Engineer: This site mixes exposed hydrocarbon with charges of both signs, so a binder has to cover greasy patches without stranding a charge. The target is a DksA/TraR C4-type zinc finger domain-containing protein from Actinomycetota.

Target sequence: MEKSIKGASKGGTKSADSNRPNVAAVTIPPIADLSDEELDELSPEEFIVGQKELLASEREILLDQAANLKAEADRLAMDAEPGEVQFDEESGEGGTTTIDRERDLALAAQARAGVEEIDEAFRRINMGNYGVCENCKNPIPRARLRALPYAKLCVRCKAGGLSALR

Starting minibinder, 83 residues: QLTASEAIRFIKELRRAYFRGNDAPYRNLRRKFLSKASDSSSEEIVGALAKFFDSFFNDPERAMFEYDDVIEALLELEEKEKQ

In silico complex, binder last:
Amino acid sequence: MEKSIKGASKGGTKSADSNRPNVAAVTIPPIADLSDEELDELSPEEFIVGQKELLASEREILLDQAANLKAEADRLAMDAEPGEVQFDEESGEGGTTTIDRERDLALAAQARAGVEEIDEAFRRINMGNYGVCENCKNPIPRARLRALPYAKLCVRCKAGGLSALR
Amino acid sequence: QLTASEAIRFIKELRRAYFRGNDAPYRNLRRKFLSKASDSSSEEIVGALAKFFDSFFNDPERAMFEYDDVIEALLELEEKEKQ
């Protein structure tokens, strides 16, 4: 997991902040830093390794998002139900806190659904059909997969709004 | 000259900084955006990025709801540029 393409990450396996260059990533620079031409020149195996790193990074971001939003929602709920009741607060503020809490919970649920999308992308990698549009069966361009590593549809099928749910 | 690929990178970097609780890049990213949004830049790309930045700085949690949609829009614009 962390030794493959992770050499691009400064928090990776080595002294990213030392004056020694980290040559562990010399064969595959971070896929996010490649030009479109360099991206297209990667072998299929190199591309998949880079995409796994992006998927893992995205998964961490979404898990952090879900946790932070849940914690904020719990904090807002605690403010609405104090251990000792505060009678000098006004009702308008209570209503706003309820709306903010419900929004935070909805965003957290959306983040968790995103984690499920990423886990499906990992399964597609394992099954060997990652990067194939589920609607038209054409390859999804690598630039699109770099931008949205969990994408299941090419730009045309996504933008067309077709009933391509097969 | 701001390209769709650069706009996507700005949004991804801003989002990453937001979730790590690190606001140090925010000012630099906004400054880079403003410096790259020249008269020769696509109005559609500049507009999409500007709209996301405005949304993010007003309500970053709401902007994260919009993240996938903004990336999709920029990818569509990138495809049009290649045609």

Analyst: The structures are models, so every effect on binding is computed rather than measured. Each design is compared with the reference, the best one so far.

Engineer: What does L75->H do, in the binder's fourth helix?

Analyst: It ranks far lower. Leucine lies against the target's R144, A147 and L148, while the histidine design has no reliable placement. A polar ring probably suits that hydrocarbon surface poorly.

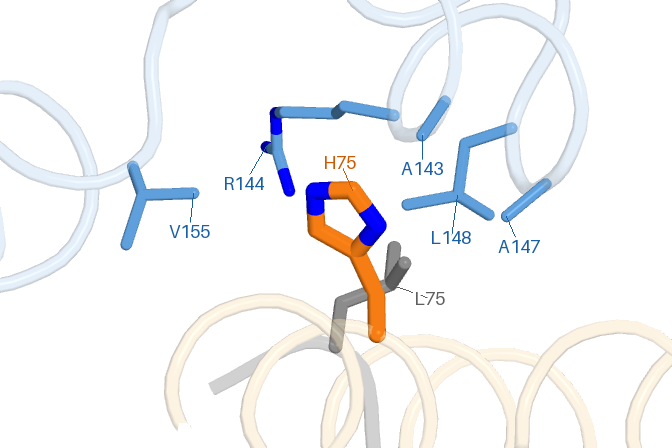
L75->H near target R144, A147 and L148, with the old side chain gray, the new one orange and target residues blue. Dashes in these pictures mark polar contacts in a single prediction; only those that persist from model to model count as bonds in the text.

Engineer: And F65->Y, earlier in that helix?

Analyst: Predicted binding is essentially unchanged. Tyrosine keeps phenylalanine's contact with target L107 and Q110 and adds hydrogen bonding to Q110, perhaps only repaying the cost of shedding water. F65 stays.

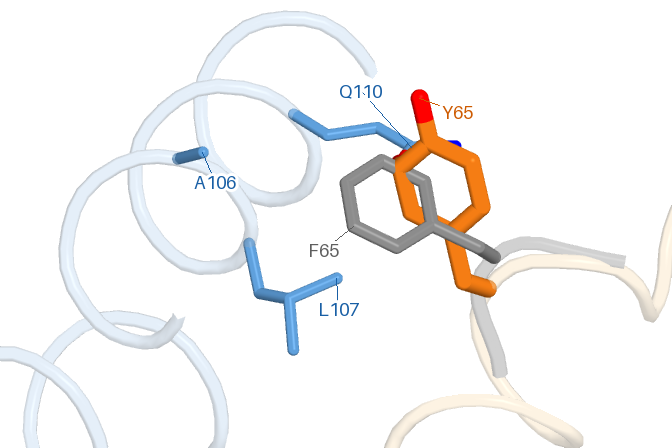
F65->Y beside target A106, L107 and Q110.

Engineer: What about E72->Q on the binder?

Analyst: That is expected to reduce affinity. The glutamate forms a salt bridge with target R144 and rests against L148 and K158. Glutamine leaves the docking uncertain, and since it is similar in size, the missing charge is the likely cause.

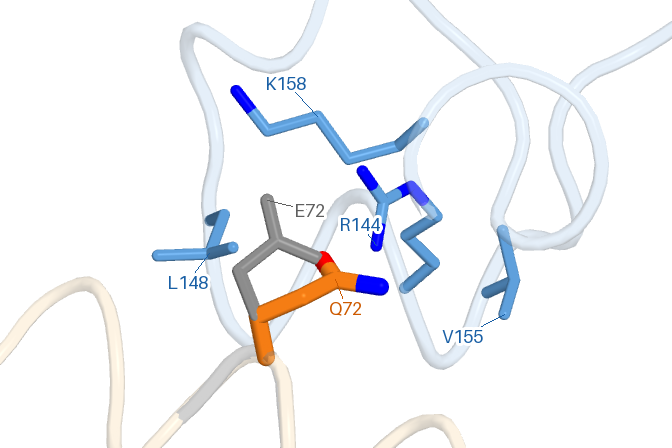
E72->Q, overlaid on the earlier pose, with target R144, L148 and K158.

Engineer: How does E61->V fare, near the start of that helix?

Analyst: It ranks higher and becomes the reference. The glutamate paired with target R103 but also sat near the like-charged D104. Valine keeps the contact with target L69, and relief from repulsion may outweigh the lost salt bridge. Binder E76 also loses touch with target V155.

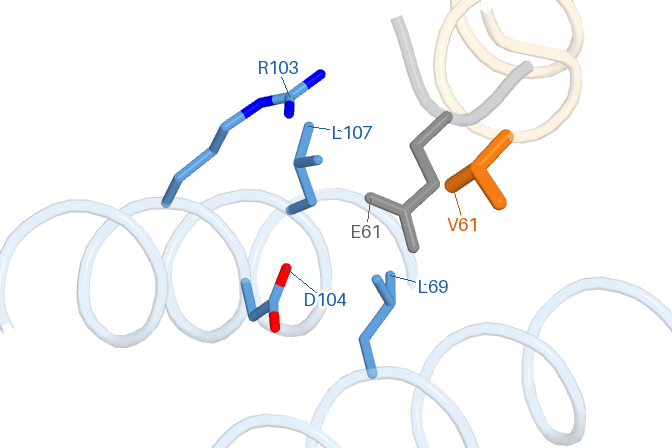
E61->V among target L69, R103, D104 and L107.

Engineer: Now F19->Y + D59->S + E72->N + E79->M?

Analyst: Predicted binding is sharply reduced, with no dependable pose. In the reference, loop residue F19 touches target I61 and Q65, D59 pairs with R103, binder E72 pairs with R144, and E79 has no consistent partner. Removing those salt bridges is a plausible cause, but no single substitution can be blamed.

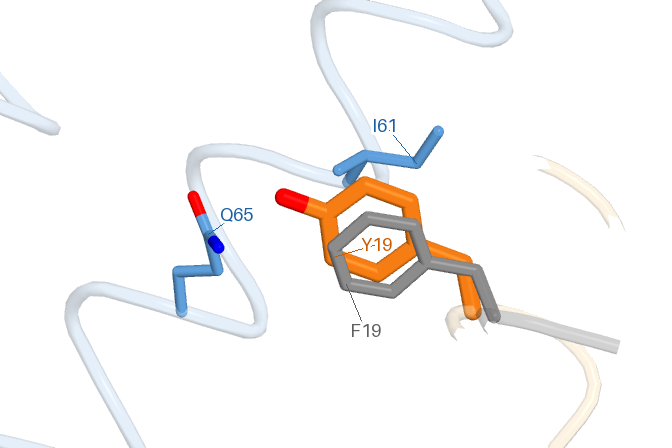
F19->Y, overlaid on the earlier pose, with target I61 and Q65.

Engineer: What happens with L75->I?

Analyst: This is expected to be a weaker binder. Leucine's fit against target R144 and A147 gives way to an uncertain placement. Isoleucine is just as greasy but branches nearer the backbone, so together with histidine it suggests that shape matters as well as hydrophobicity.

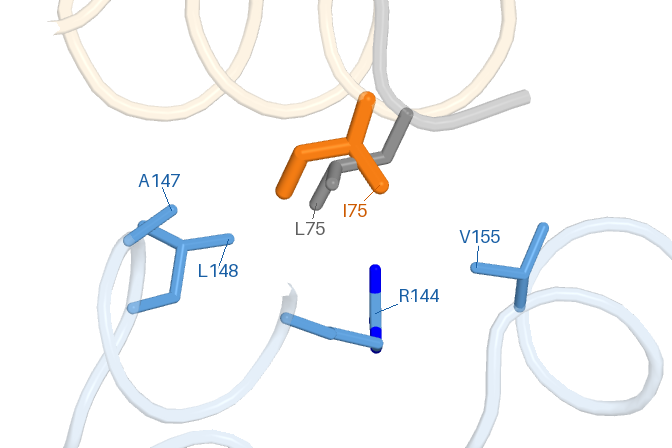
L75->I near target R144, A147 and L148.

Engineer: And F65->L?

Analyst: It ranks about level, so F65 remains. Phenylalanine reaches target L107, Q110 and A111, and leucine only L107. The ring's extra coverage apparently adds little.

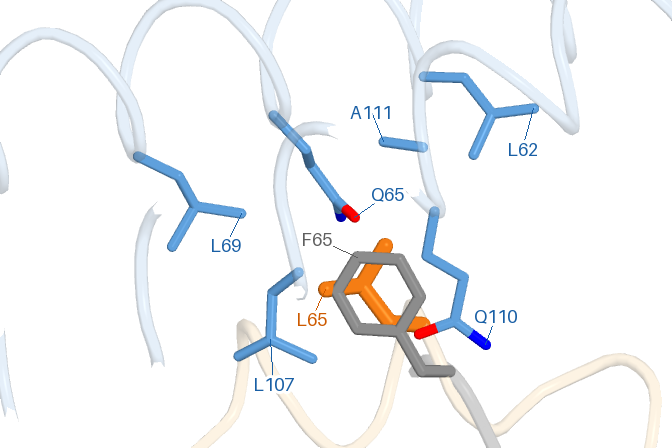
F65->L with target L107, Q110 and A111.

Engineer: What about F19->H, in the loop after the first helix?

Analyst: Predicted binding is improved, and this is the new reference. Histidine still meets target I61 but trades Q65 for D64, while binder E72 slips off target L148. A smaller polar ring may be more comfortable beside an acidic residue.

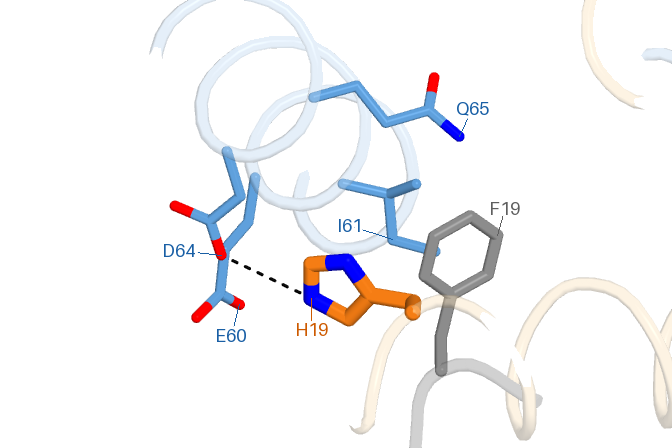
F19->H near target I61, D64 and Q65.

Engineer: Then D59->Q, in the loop before the fourth helix?

Analyst: It is expected to reduce affinity greatly. Aspartate's salt bridge with target R103 disappears, and glutamine finds no lasting partner. Binder K12 also stops nestling against target A147, although binder E72 regains L148. The charge pair probably helps hold this pose.

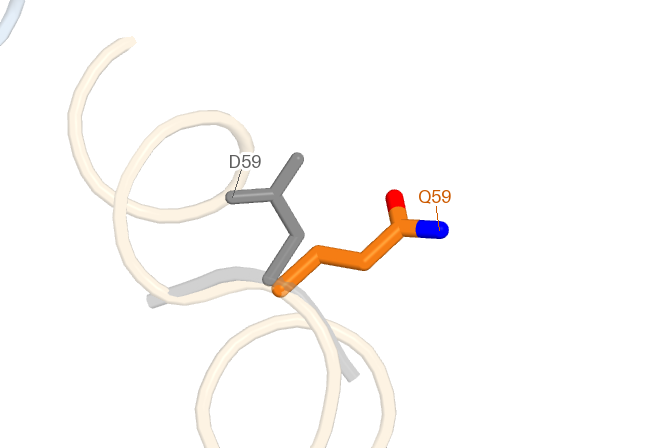
D59->Q, with the old binder overlaid on the new pose and no target residue near enough to draw.

Engineer: How about R20->K + I45->V + F65->P + E79->D?

Analyst: The design ranks higher, and all four substitutions carry forward. The binder shifts on the target. In the loop, R20 had no regular partner, whereas K20 forms a salt bridge with target D104. Proline only grazes target Q110, where phenylalanine covered it and L107. Position 45, in the third helix, stays out of contact, and position 79 loses its faint touch on target V155 and R156.

Binder K12 gains a hydrogen bond to the backbone of target R146, R15 gains a backbone hydrogen bond with Q65, and R16 settles against I61. Binder H19 loses its contacts and D59 its salt bridge, so both appear specific to the earlier pose. The credit belongs to the group.

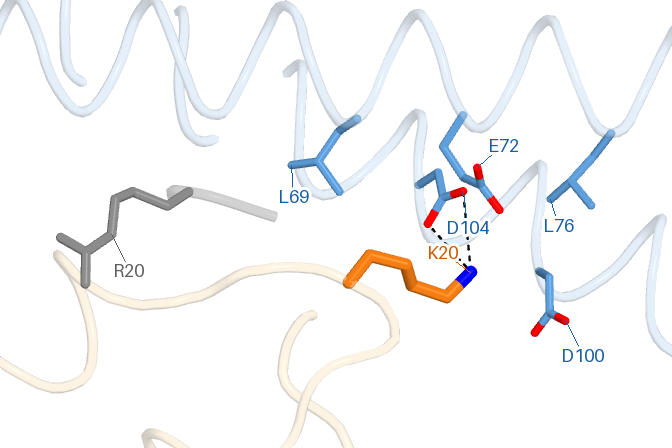
R20->K, with the old binder overlaid on the new pose, near target E72, D100 and D104.

Engineer: What comes of R15->Q + V61->M + I71->V + E78->R?

Analyst: A much weaker binder is expected, and no trustworthy arrangement emerges. In the reference, R15 meets target L62 and Q65, V61 sits against R103, A106 and L107, I71 covers A147 and L148, and E78 lies near the like-charged D36. Methionine might crowd its patch, or valine underfill its own, but the effects cannot be separated.

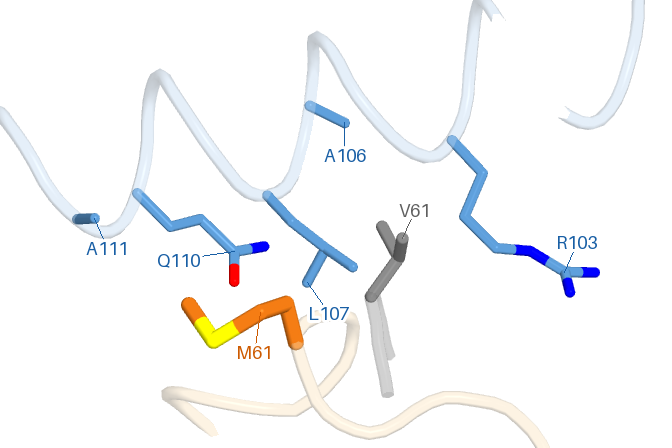
V61->M, overlaid on the earlier pose, with target R103, A106 and L107.

Engineer: And R15->K alone, in the first helix?

Analyst: That is expected to enhance affinity, and it becomes the reference. Lysine keeps the positive charge and the backbone hydrogen bond with target Q65, but gives up arginine's contact with L62. These contacts do not explain the gain.

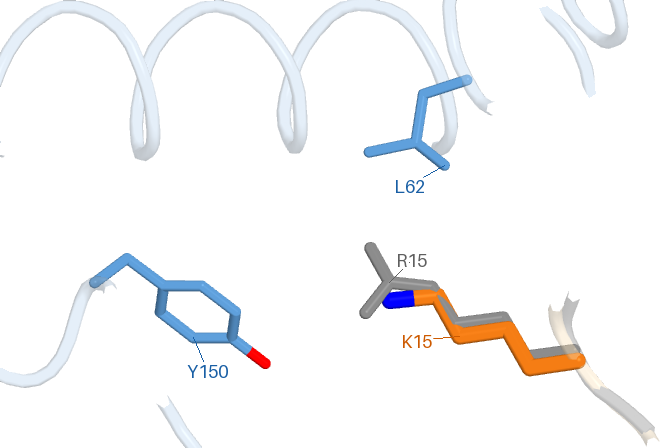
R15->K with target L62 and Y150.

Engineer: What does N58->R do, in the binder's third helix?

Analyst: It ranks far lower. Neither side chain holds a contact with the target, yet binder Y18 comes away from target L69. The effect may be indirect, through the binder's own structure.

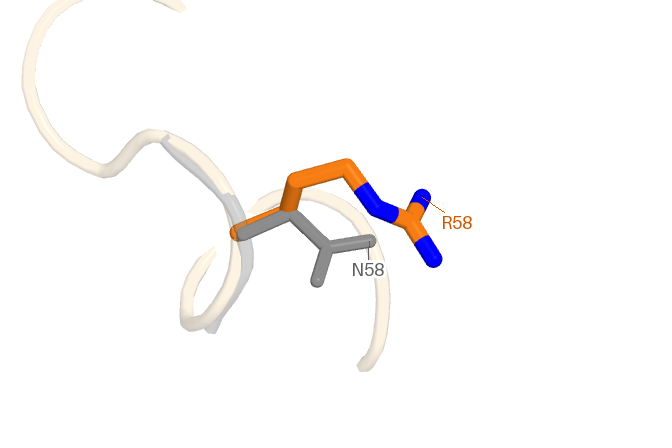
N58->R, with no target residue near enough to draw.

Engineer: And K12->V, in the first helix?

Analyst: Predicted binding is greatly reduced. Lysine hydrogen-bonds to the backbone of target R146 and A147, which valine's side chain cannot do, though it still touches A147. The pose moves, breaking the contacts of binder K15, R16 and Y18 with target Q65, I61 and L69, respectively. Binder H19 picks up I61 and Y67 bonds to the A147 backbone, but R9 ends up near the like-charged R146. The lysine seems to fix the binder's position.

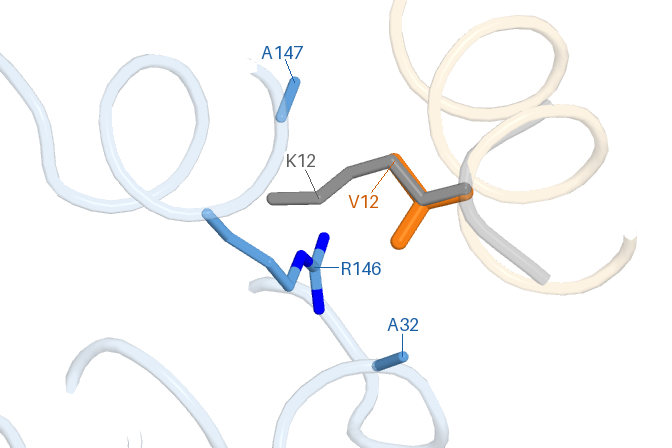
K12->V, with the old binder overlaid on the new pose, beside target A32, R146 and A147.

Engineer: What about D68->M, in the fourth helix?

Analyst: It is expected to be a far weaker binder. Aspartate rests against target Y150 and hydrogen-bonds to it, despite the negative E117 nearby. With methionine, the model finds no convincing placement. That short polar contact is probably worth more than removing the repulsion.

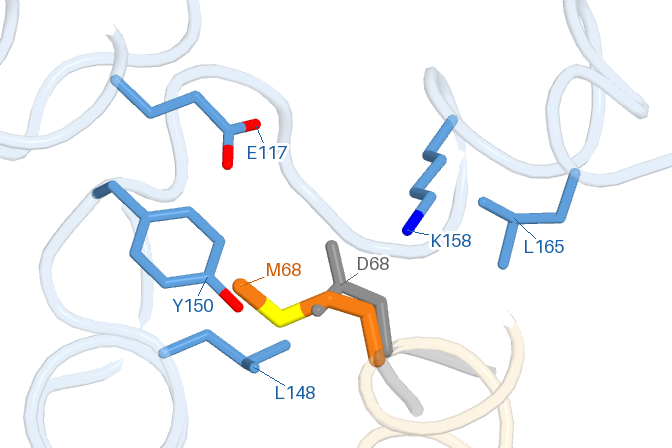
D68->M, overlaid on the earlier pose, with target E117, L148 and Y150.

Engineer: And T3->A, in the binder's opening loop?

Analyst: It ranks much lower. Neither residue engages the target. Binder D68 gains contact with target L148, and Y18 loses L69. Threonine may cap the first helix, but the contacts leave so large a drop unexplained.

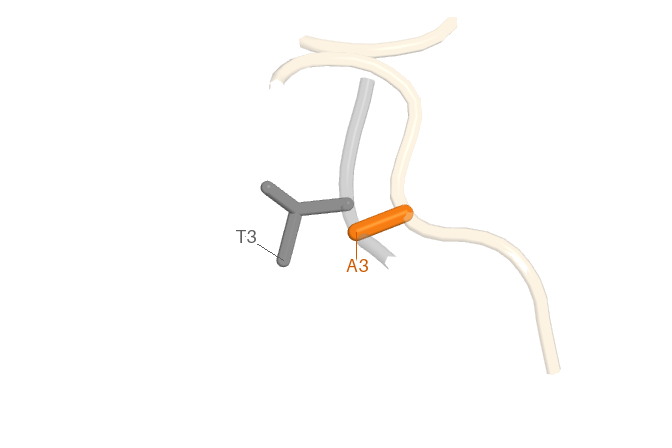
T3->A, with no target residue near enough to draw.

Engineer: Which design is best overall?

Analyst: The one carrying R15->K + F19->H + R20->K + I45->V + E61->V + F65->P + E79->D. It ranks far higher than the start, and its predicted interface is confident.

Final sequence: QLTASEAIRFIKELKRAYHKGNDAPYRNLRRKFLSKASDSSSEEVVGALAKFFDSFFNDPVRAMPEYDDVIEALLELEDKEKQ

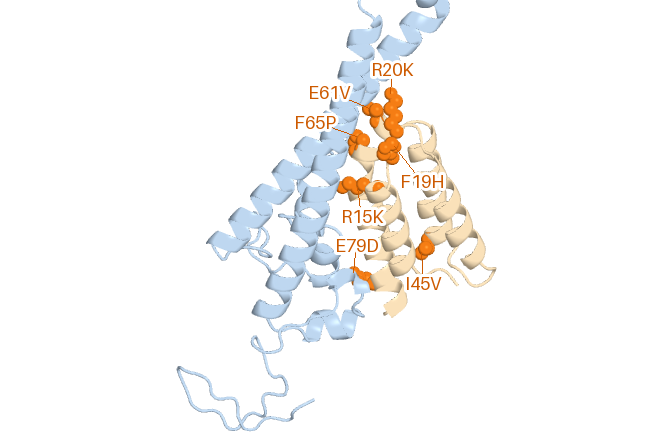
The final complex, with the target pale blue, the binder pale orange and side chains that differ from the start as orange spheres.

Engineer: So what does this target want from a binder?

Analyst: The predictions favor nonpolar side chains on its greasy patches: leucine at binder 75 against target R144 and A147, I71 against L148, and compact V61 against R103, A106 and L107. Binder Y18 covers target L69 and L107, though it is never varied.

Around these, they favor matched polar groups. Binder K12 reaches the backbone of target R146 and A147, D68 bonds to Y150, and binder E72 pairs with R144 and K158. Lysine is preferred to arginine at binder 15. In the final model, binder R16 pairs with target E58, K20 with target E72 and D104, and K82 with D36.

Binder position 65 is tolerant, and extra contacts there bring no predicted gain. The predictions argue against glutamate at binder 61, histidine or isoleucine at 75, neutralizing 72, and swapping K12 or D68 for hydrophobic residues. They also favor keeping T3 and N58, since even residues with no target contact can matter.